Substitutions in a nanobody designed against a DUF2007 protein

The target was a DUF2007 domain-containing protein from Saprospiraceae.

Target sequence: MEGWKKIMTIKDNYLAELKRVFLSKNGIDAMLMSKSQESIKFSLNGIDLYVREGQFEIASILLFENEED

Starting nanobody sequence: EVQLVESGGGVVQPGGSLRLSCAASGFTISSFSMYWYRQAAGIERELIASITRRGRIAYVDSVKGRFTISRDNSENTMYLQMNSLRAEDTGLYYCAANEPGRRYSPGGPLPDYWGQGTLVTVSS

Predicted starting complex, target first:
Amino acid sequence: MEGWKKIMTIKDNYLAELKRVFLSKNGIDAMLMSKSQESIKFSLNGIDLYVREGQFEIASILLFENEED
Amino acid sequence: EVQLVESGGGVVQPGGSLRLSCAASGFTISSFSMYWYRQAAGIERELIASITRRGRIAYVDSVKGRFTISRDNSENTMYLQMNSLRAEDTGLYYCAANEPGRRYSPGGPLPDYWGQGTLVTVSS
């Protein structure tokens, strides 16, 4: 997708929405895309989380900060 | 108790520079992840710069190359050097910190501690 960069794939649709909302509260534009035919609730292949390219690095810090410890 | 106090805001012409300070007390800044946010009128606040406990730094592209986050552990203070300021940089600037060892909920909370903000106005 033009202007957007995939930052992670999430299997749980509620967790995916929680992460999208968390990013939004930090002023980071985020979008969810199902890998399969329209159904976000059908998560066998996961749900891709995208952010704007210009926010990718800072979004990565927010999402993966605890993993660096 | 944890406190964060911002200073260094002011009025500056486009192309000018300002250095914001975030003085911390009640914790050692090298033990926390720390952040700069800004909020323009009528807009949700935006995370613009971060420095992790290990010193990993990130910026939004709109400030990258112009703003520099740093910290001075001996003064227990974080800084934001802002160069080549533009009118769109006008806003209230906040520092924030996350407590070490605290686990986020799955979506993640906003930072635990916030300063009061310091106003930056870039006007021609």

Every structure and binding outcome described here was predicted by computer, and none was measured.

Round 1 applied S33Y+A58H to the starting design. All told, the variant was predicted to bind far more weakly. The binder's Ser33, in CDR1, had hydrogen-bonded to target Glu65, and its Ala58, in CDR2, had rested against target Glu57 and Ile58. With both enlarged, the nanobody could not be placed reliably on the target. Crowding was a plausible cause, though neither substitution could be blamed individually. The starting design remained the current lead.

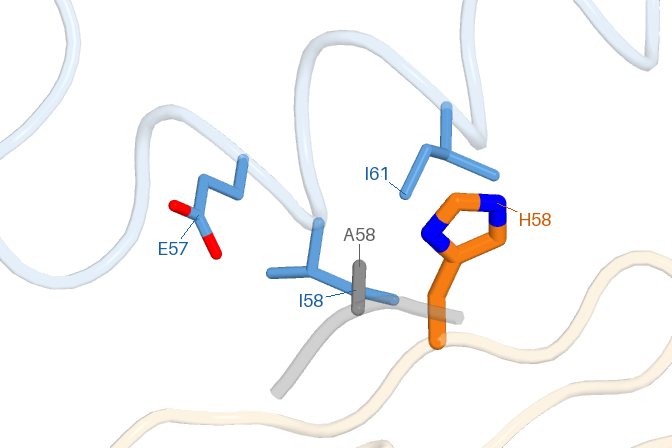
A58H beside target Glu57, Ile58 and Ile61, with the old side chain gray, the new one orange and target residues blue. Dashes in these pictures mark polar contacts in a single prediction; the discussion ignores those that don't recur across predictions.

Round 2 introduced N98K+Y104R in CDR3. Computed against the current lead, the outcome was positive for binding. Binder Asn98 had only grazed target Glu65, whereas the longer, positively charged lysine formed a salt bridge with it. Binder Tyr104 had brushed target Asn66, and arginine found no lasting partner. The salt bridge offered an explanation, but the two substitutions were not separated. Both were carried forward.

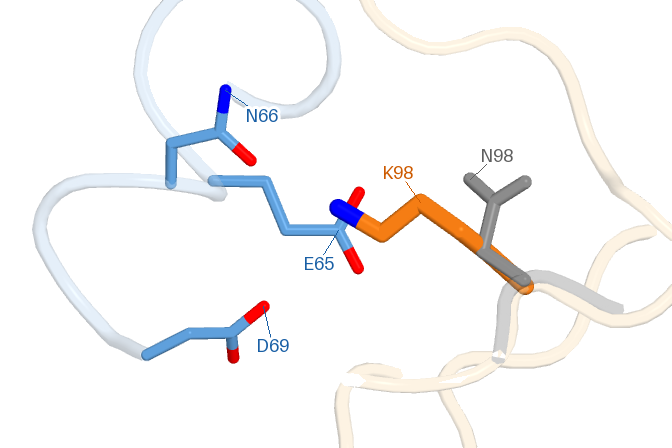
N98K with target Glu65, Asn66 and Asp69.

In round 3 it was the turn of S33N, and predicted binding held about level. The hydrogen bond from binder position 33 moved from target Glu65 to Asn66. The binder's Tyr35 and Lys98 also let go of Glu65, but its Arg56 formed a salt bridge there, while Tyr35 settled against target Leu62 and binder Pro109 against target Asn66. Gains apparently balanced losses, and serine was kept.

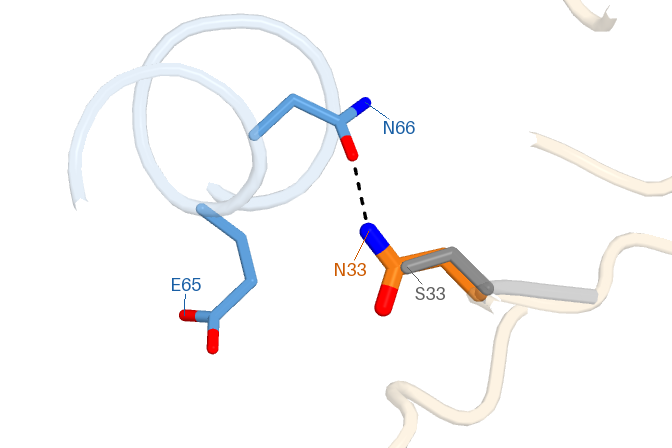
S33N with target Glu65 and Asn66.

K98D, in round 4, was predicted to disfavor complex formation. The short, negative aspartate lost the salt bridge to target Glu65 and made no stable contact in its place. The hydrogen bonds from binder Ser33 and Tyr35 to that glutamate vanished too, as did the contact of binder Pro106 with target Leu18. An acid near an acidic patch probably unsettled the surrounding network, so Lys98 stayed.

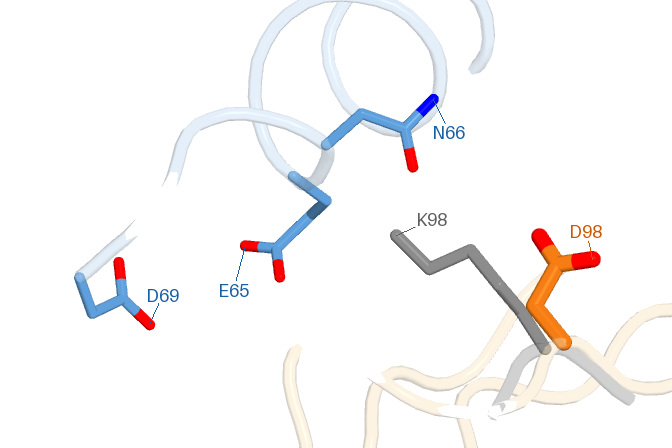
K98D with target Glu65, Asn66 and Asp69.

Round 5 tried G107F in CDR3. Overall, this variant was expected to bind more weakly than the current lead. Binder Gly107 had lain just within reach of target Leu18, Lys19 and Phe22. Phenylalanine pressed against target Leu15, Leu18 and Phe22, but binder Pro106 came away from Leu18. Although an aromatic ring suited this hydrophobic surface chemically, accommodating it may have distorted the loop. It was discarded.

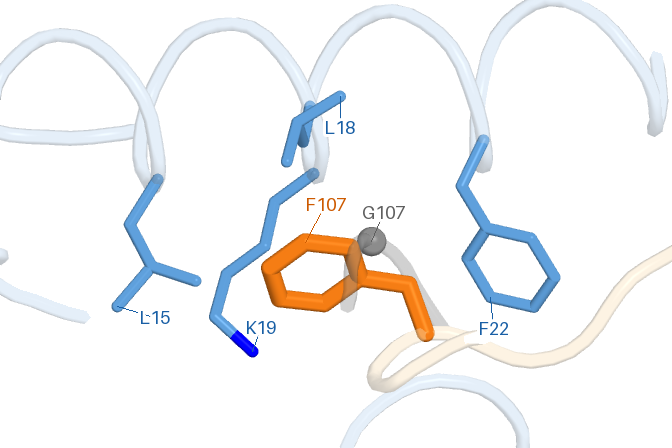
G107F with target Leu15, Leu18, Lys19 and Phe22.

Round 6 compared Y35I, in CDR1, with the current lead, and the computed effect on binding was negative. Binder Tyr35 had hydrogen-bonded to target Glu65, while isoleucine, shorter and without a hydroxyl, made no persistent contact. In round 3 that bond had been lost harmlessly as other contacts formed, but here nothing replaced it, which may explain the difference. Tyrosine was retained.

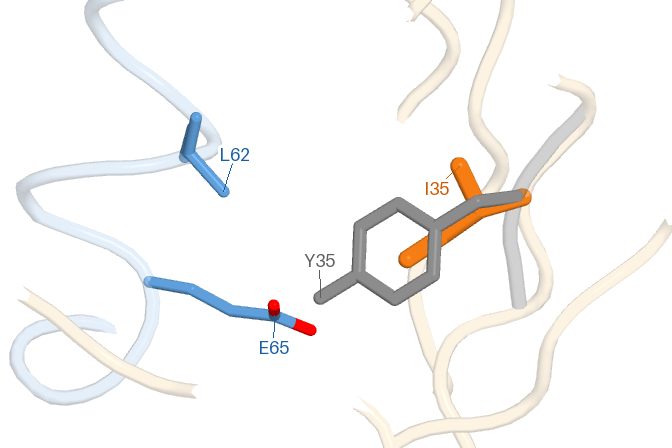
Y35I with target Leu62 and Glu65.

The substitution in round 7 was G107I, and modelled binding worsened. Isoleucine made close contact with target Leu18, Lys19 and Phe22, which glycine had only skimmed. Binder Pro106 traded its packing against target Leu18 for a backbone hydrogen bond to Lys19, and binder Lys98 lost its salt bridge to target Glu65. As with phenylalanine, local packing seemed to come at the expense of the rest of CDR3. Glycine stayed.

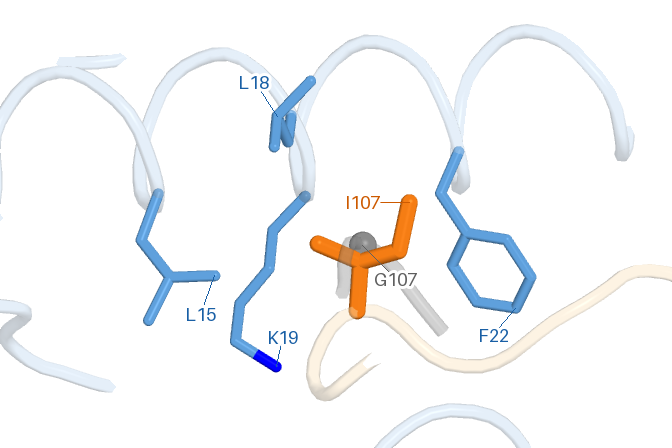
G107I with target Leu15, Leu18, Lys19 and Phe22.

P109A, in round 8, was predicted to favor complex formation. Binder Pro109, in CDR3, had leaned on target Phe22, and alanine scarcely reached it. Binder Leu110 also left Phe22, and binder Ser33 lost its hydrogen bond to target Glu65. These losses did not explain the gain, though removing the rigid proline ring may have relaxed the backbone. P109A joined the current lead.

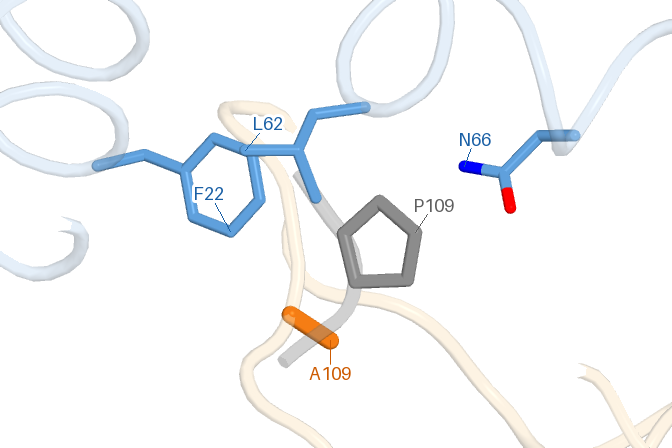
P109A with target Phe22, Leu62 and Asn66.

Round 9 brought S50T, in CDR2. All told, the variant was modelled as binding more strongly. Binder Ser50 had made only glancing contact with target Ile58 and Ile61. Threonine sat firmly against Ile58, although binder Thr52 slipped off Ile61. The added methyl group probably suited this hydrophobic face of the target helix while preserving the hydroxyl. S50T was carried forward.

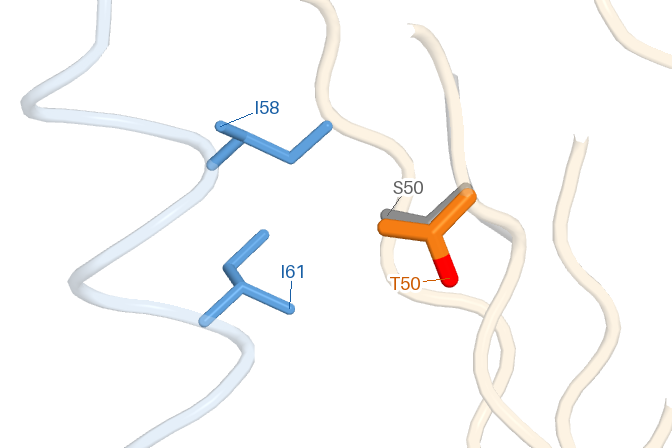
S50T with target Ile58 and Ile61.

Round 10 set G107R against the current lead, and the computed outcome was strongly negative for binding. Where glycine had touched the surface lightly, arginine lay against target Leu18 and brought its positive charge near target Lys25. Binder Pro106 lost its hold on Leu18. New contacts from binder Thr50, Thr52 and Lys98, to target Ile61, Glu65 and Asn66 respectively, did not compensate. Repulsion may have compounded the cost of replacing glycine, and the variant was dropped.

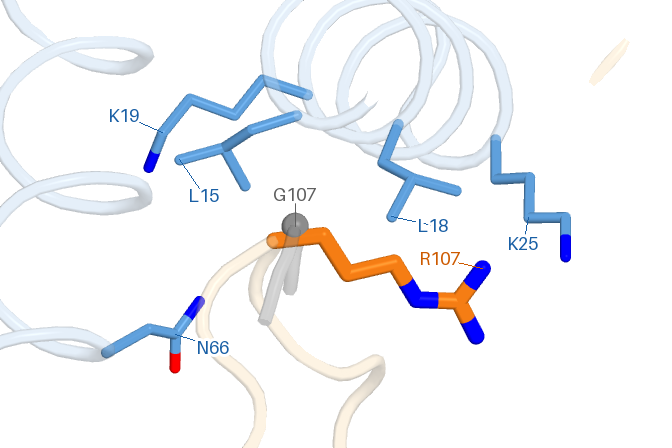
G107R with target Leu15, Leu18, Lys19, Lys25 and Asn66.

Round 11 concerned S33A, under which predicted binding roughly held. In the current lead, binder Ser33 was again hydrogen-bonded to target Glu65, and alanine gave up that contact. Meanwhile, binder Thr50 gained packing against target Ile61, and binder Leu110 against target Phe22. The hydroxyl appeared dispensable, perhaps because other binder residues also engaged Glu65. The current lead was unchanged.

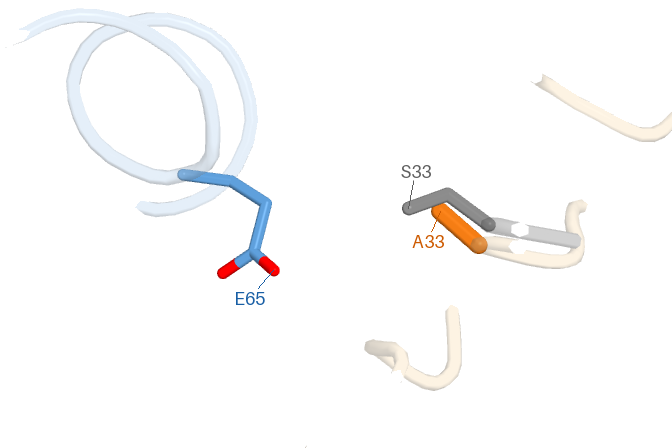
S33A with target Glu65.

S33N, tried on the newer lead in round 12, was expected to leave complex formation essentially unaffected. This time asparagine merely brushed target Asn66, with no hydrogen bond to replace serine's bond to Glu65. Binder Thr50 and Leu110 made the same gains as with alanine. Position 33 thus seemed tolerant of small side chains, and serine remained.

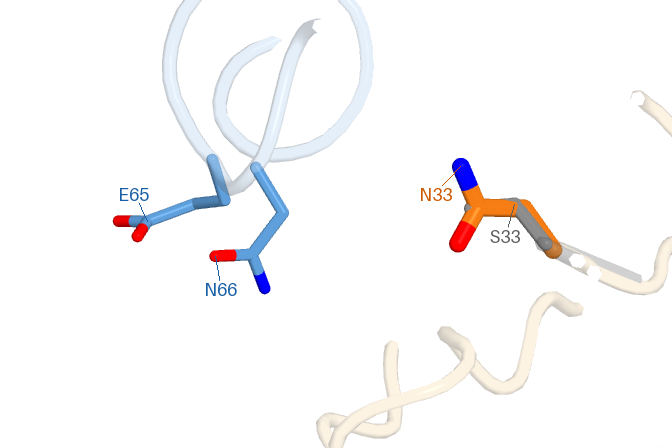
S33N beside target Glu65 and Asn66.

Round 13 tested R54K in CDR2. On balance, the variant was predicted to bind much like the current lead. Binder Arg54 had both rested on target Glu68 and formed a salt bridge with it, and lysine preserved only the bridge. Positive charge therefore seemed sufficient here. Binder Pro106 also left target Leu18, showing that this loss need not carry a penalty. Arginine was kept.

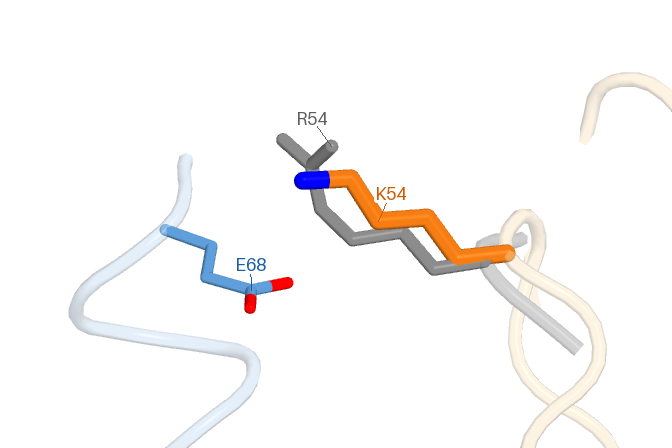
R54K with target Glu68.

Round 14 paired R56Y+L110D, and the computed result was sharply negative for binding. Binder Arg56, in CDR2, had lain along target Ile61, and binder Leu110, in CDR3, against target Lys25. The variant yielded no trustworthy arrangement of the complex, so its contacts were unknown. A rigid ring replacing a flexible chain, or a charge replacing a hydrophobic group, could each have spoiled the fit. Neither was adopted.

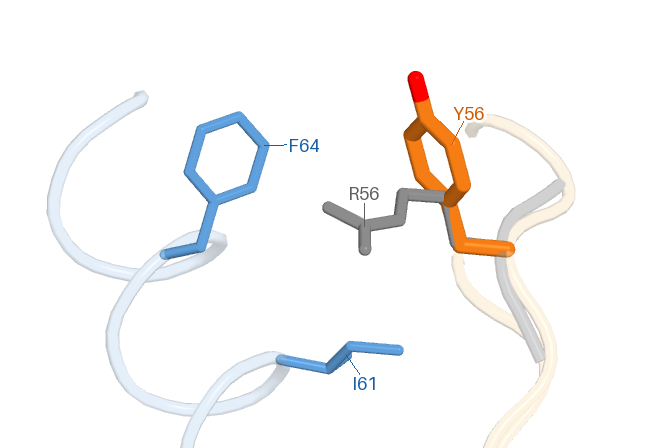
R56Y, with the variant laid onto the earlier design's pose, beside target Ile61 and Phe64.

In round 15 it was G101N, in CDR3, and modelled binding stayed about the same. Glycine and asparagine alike made only marginal contact with target Asp69, while binder Leu110 gained packing against target Phe22. This position probably lay too near the edge of the interface for an amide to contribute. The current lead stood.

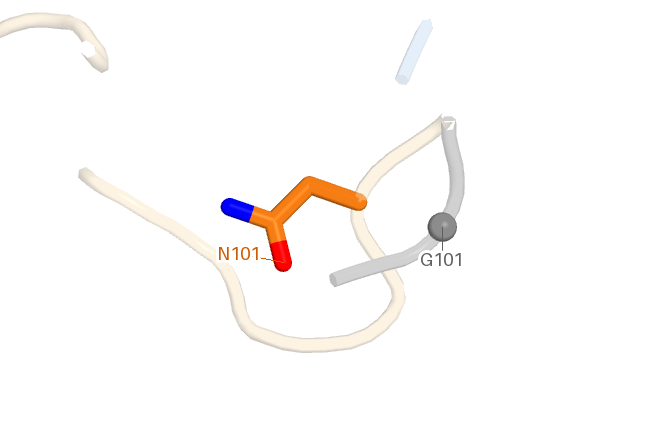
G101N, with no target residue close enough to be drawn.

T50S+G107A, in round 16, was predicted to disfavor complex formation. Restoring serine loosened the contact with target Ile58 and reversed the favorable step of round 9. Alanine settled on target Leu18 and Lys19, and binder Pro106 again exchanged its Leu18 contact for a backbone hydrogen bond to Lys19. Binder Thr52 regained target Ile61, and binder Arg54 bonded to the backbone of target Glu68. The reversal alone might have explained the decline, leaving alanine's share uncertain. Both were set aside.

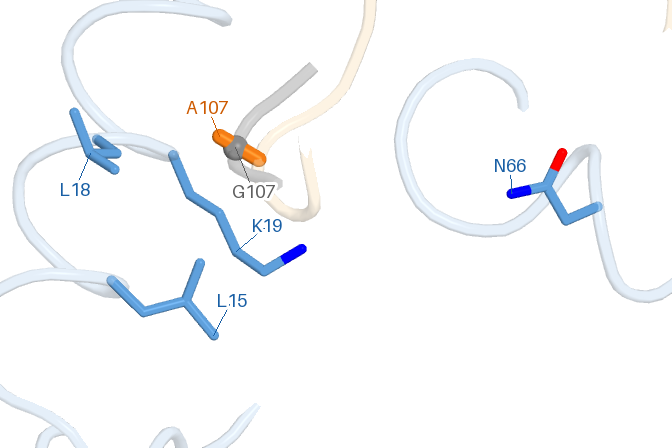
G107A with target Leu15, Leu18, Lys19 and Asn66.

Round 17 combined R53N+A58V in CDR2. Taken together, they left predicted binding about where it had been. Binder Arg53 had formed a salt bridge with target Asp69, which asparagine did not engage. Valine covered the same target residues as alanine, namely Glu57, Ile58 and Ile61. Binder Thr50 and Thr52 gained contact with Ile61, and binder Pro106 a backbone hydrogen bond to target Lys19. These gains may have offset the lost bridge, but the pair was not kept.

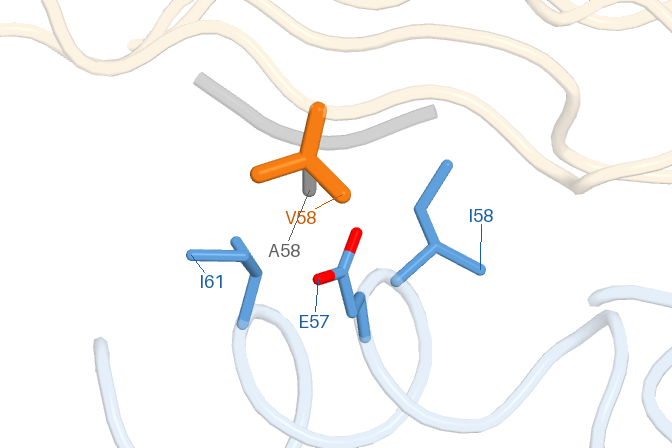
A58V with target Glu57, Ile58 and Ile61.

Round 18 weighed Y35R+G108T against the current lead, with a negative computed outcome for binding. At binder position 35, arginine kept tyrosine's contact with target Leu62 and replaced the hydrogen bond to Glu65 with a salt bridge. Binder Gly108, in CDR3, had skimmed target Phe22 and Asn66, while threonine skimmed only Phe22, and binder Pro106 left target Leu18. The contacts did not reveal which substitution was responsible, and neither was retained.

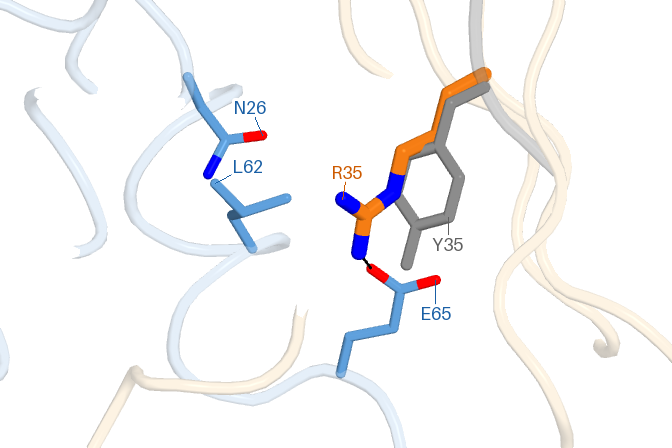
Y35R with target Asn26, Leu62 and Glu65.

Round 19 turned to I57F+G108D, and predicted binding worsened greatly. Binder Ile57, in CDR2, had lacked a lasting contact, and phenylalanine only grazed target Glu57. Aspartate, like the glycine it replaced, hardly touched target Phe22, but its neighbors shifted. Binder Ala109 gained contacts with target Phe22, Lys25 and Asn26, while binder Pro106 and Leu110 lost target Leu18 and Lys25 respectively. This suggested an unfavorable rearrangement of CDR3, though the substitutions were not tested apart. The pair was rejected.

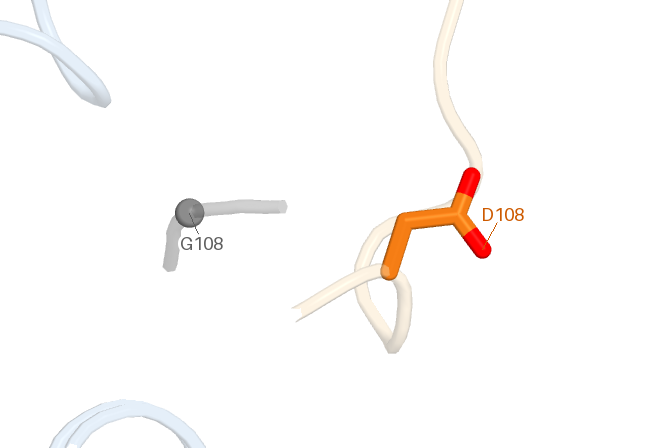
G108D, with the old binder laid onto the new pose and no target residue close enough to be drawn.

The best design overall was the one reached in round 9, carrying S50T+N98K+Y104R+P109A. It was predicted to bind far better than the starting design, and its interface was modelled with confidence.

Final nanobody sequence: EVQLVESGGGVVQPGGSLRLSCAASGFTISSFSMYWYRQAAGIERELIATITRRGRIAYVDSVKGRFTISRDNSENTMYLQMNSLRAEDTGLYYCAAKEPGRRRSPGGALPDYWGQGTLVTVSS

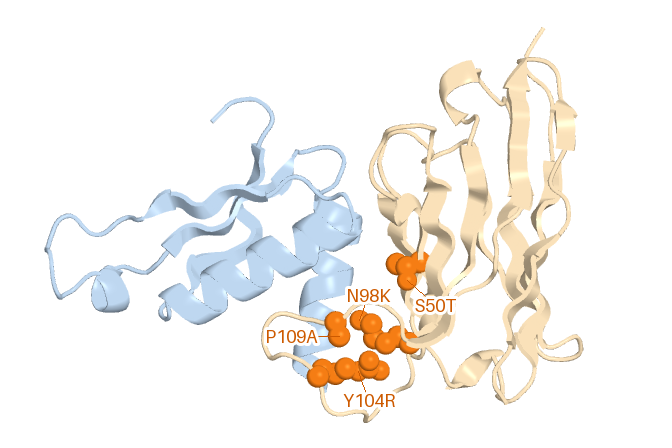
The whole final complex, with the target pale blue, the binder pale orange and the side chains that differ from the start as orange spheres.

Against this target, the predictions favored positive charges and hydrogen-bond donors facing the acidic end of its chain. Binder Tyr35 and a lysine at 98 suited target Glu65, and either arginine or lysine at 54 suited target Glu68. Binder Arg53 paired with target Asp69, although it could be replaced alongside A58V. The target's hydrophobic Ile58, Ile61 and Leu62 were covered by binder Leu47 and Arg56, together with compact side chains: threonine at 50 and alanine, or possibly valine, at 58. Like Leu47, the other framework contacts were never varied: binder Tyr37 with target Asn26, Val60 with target Ile58, Asp61 with target Gly54, and Lys64 with target Glu57.

In CDR3, the predictions favored glycine at 107 and alanine at 109, with binder Pro106 and Leu110 resting on target Leu18 and Lys25. They argued against an acid at binder position 98, isoleucine at 35, and bulk or especially positive charge at 107, even when new contacts appeared. Paired substitutions gave less certain warnings against replacing binder Gly108, placing rings at 33, 56, 57 or 58, and putting an acid at 110.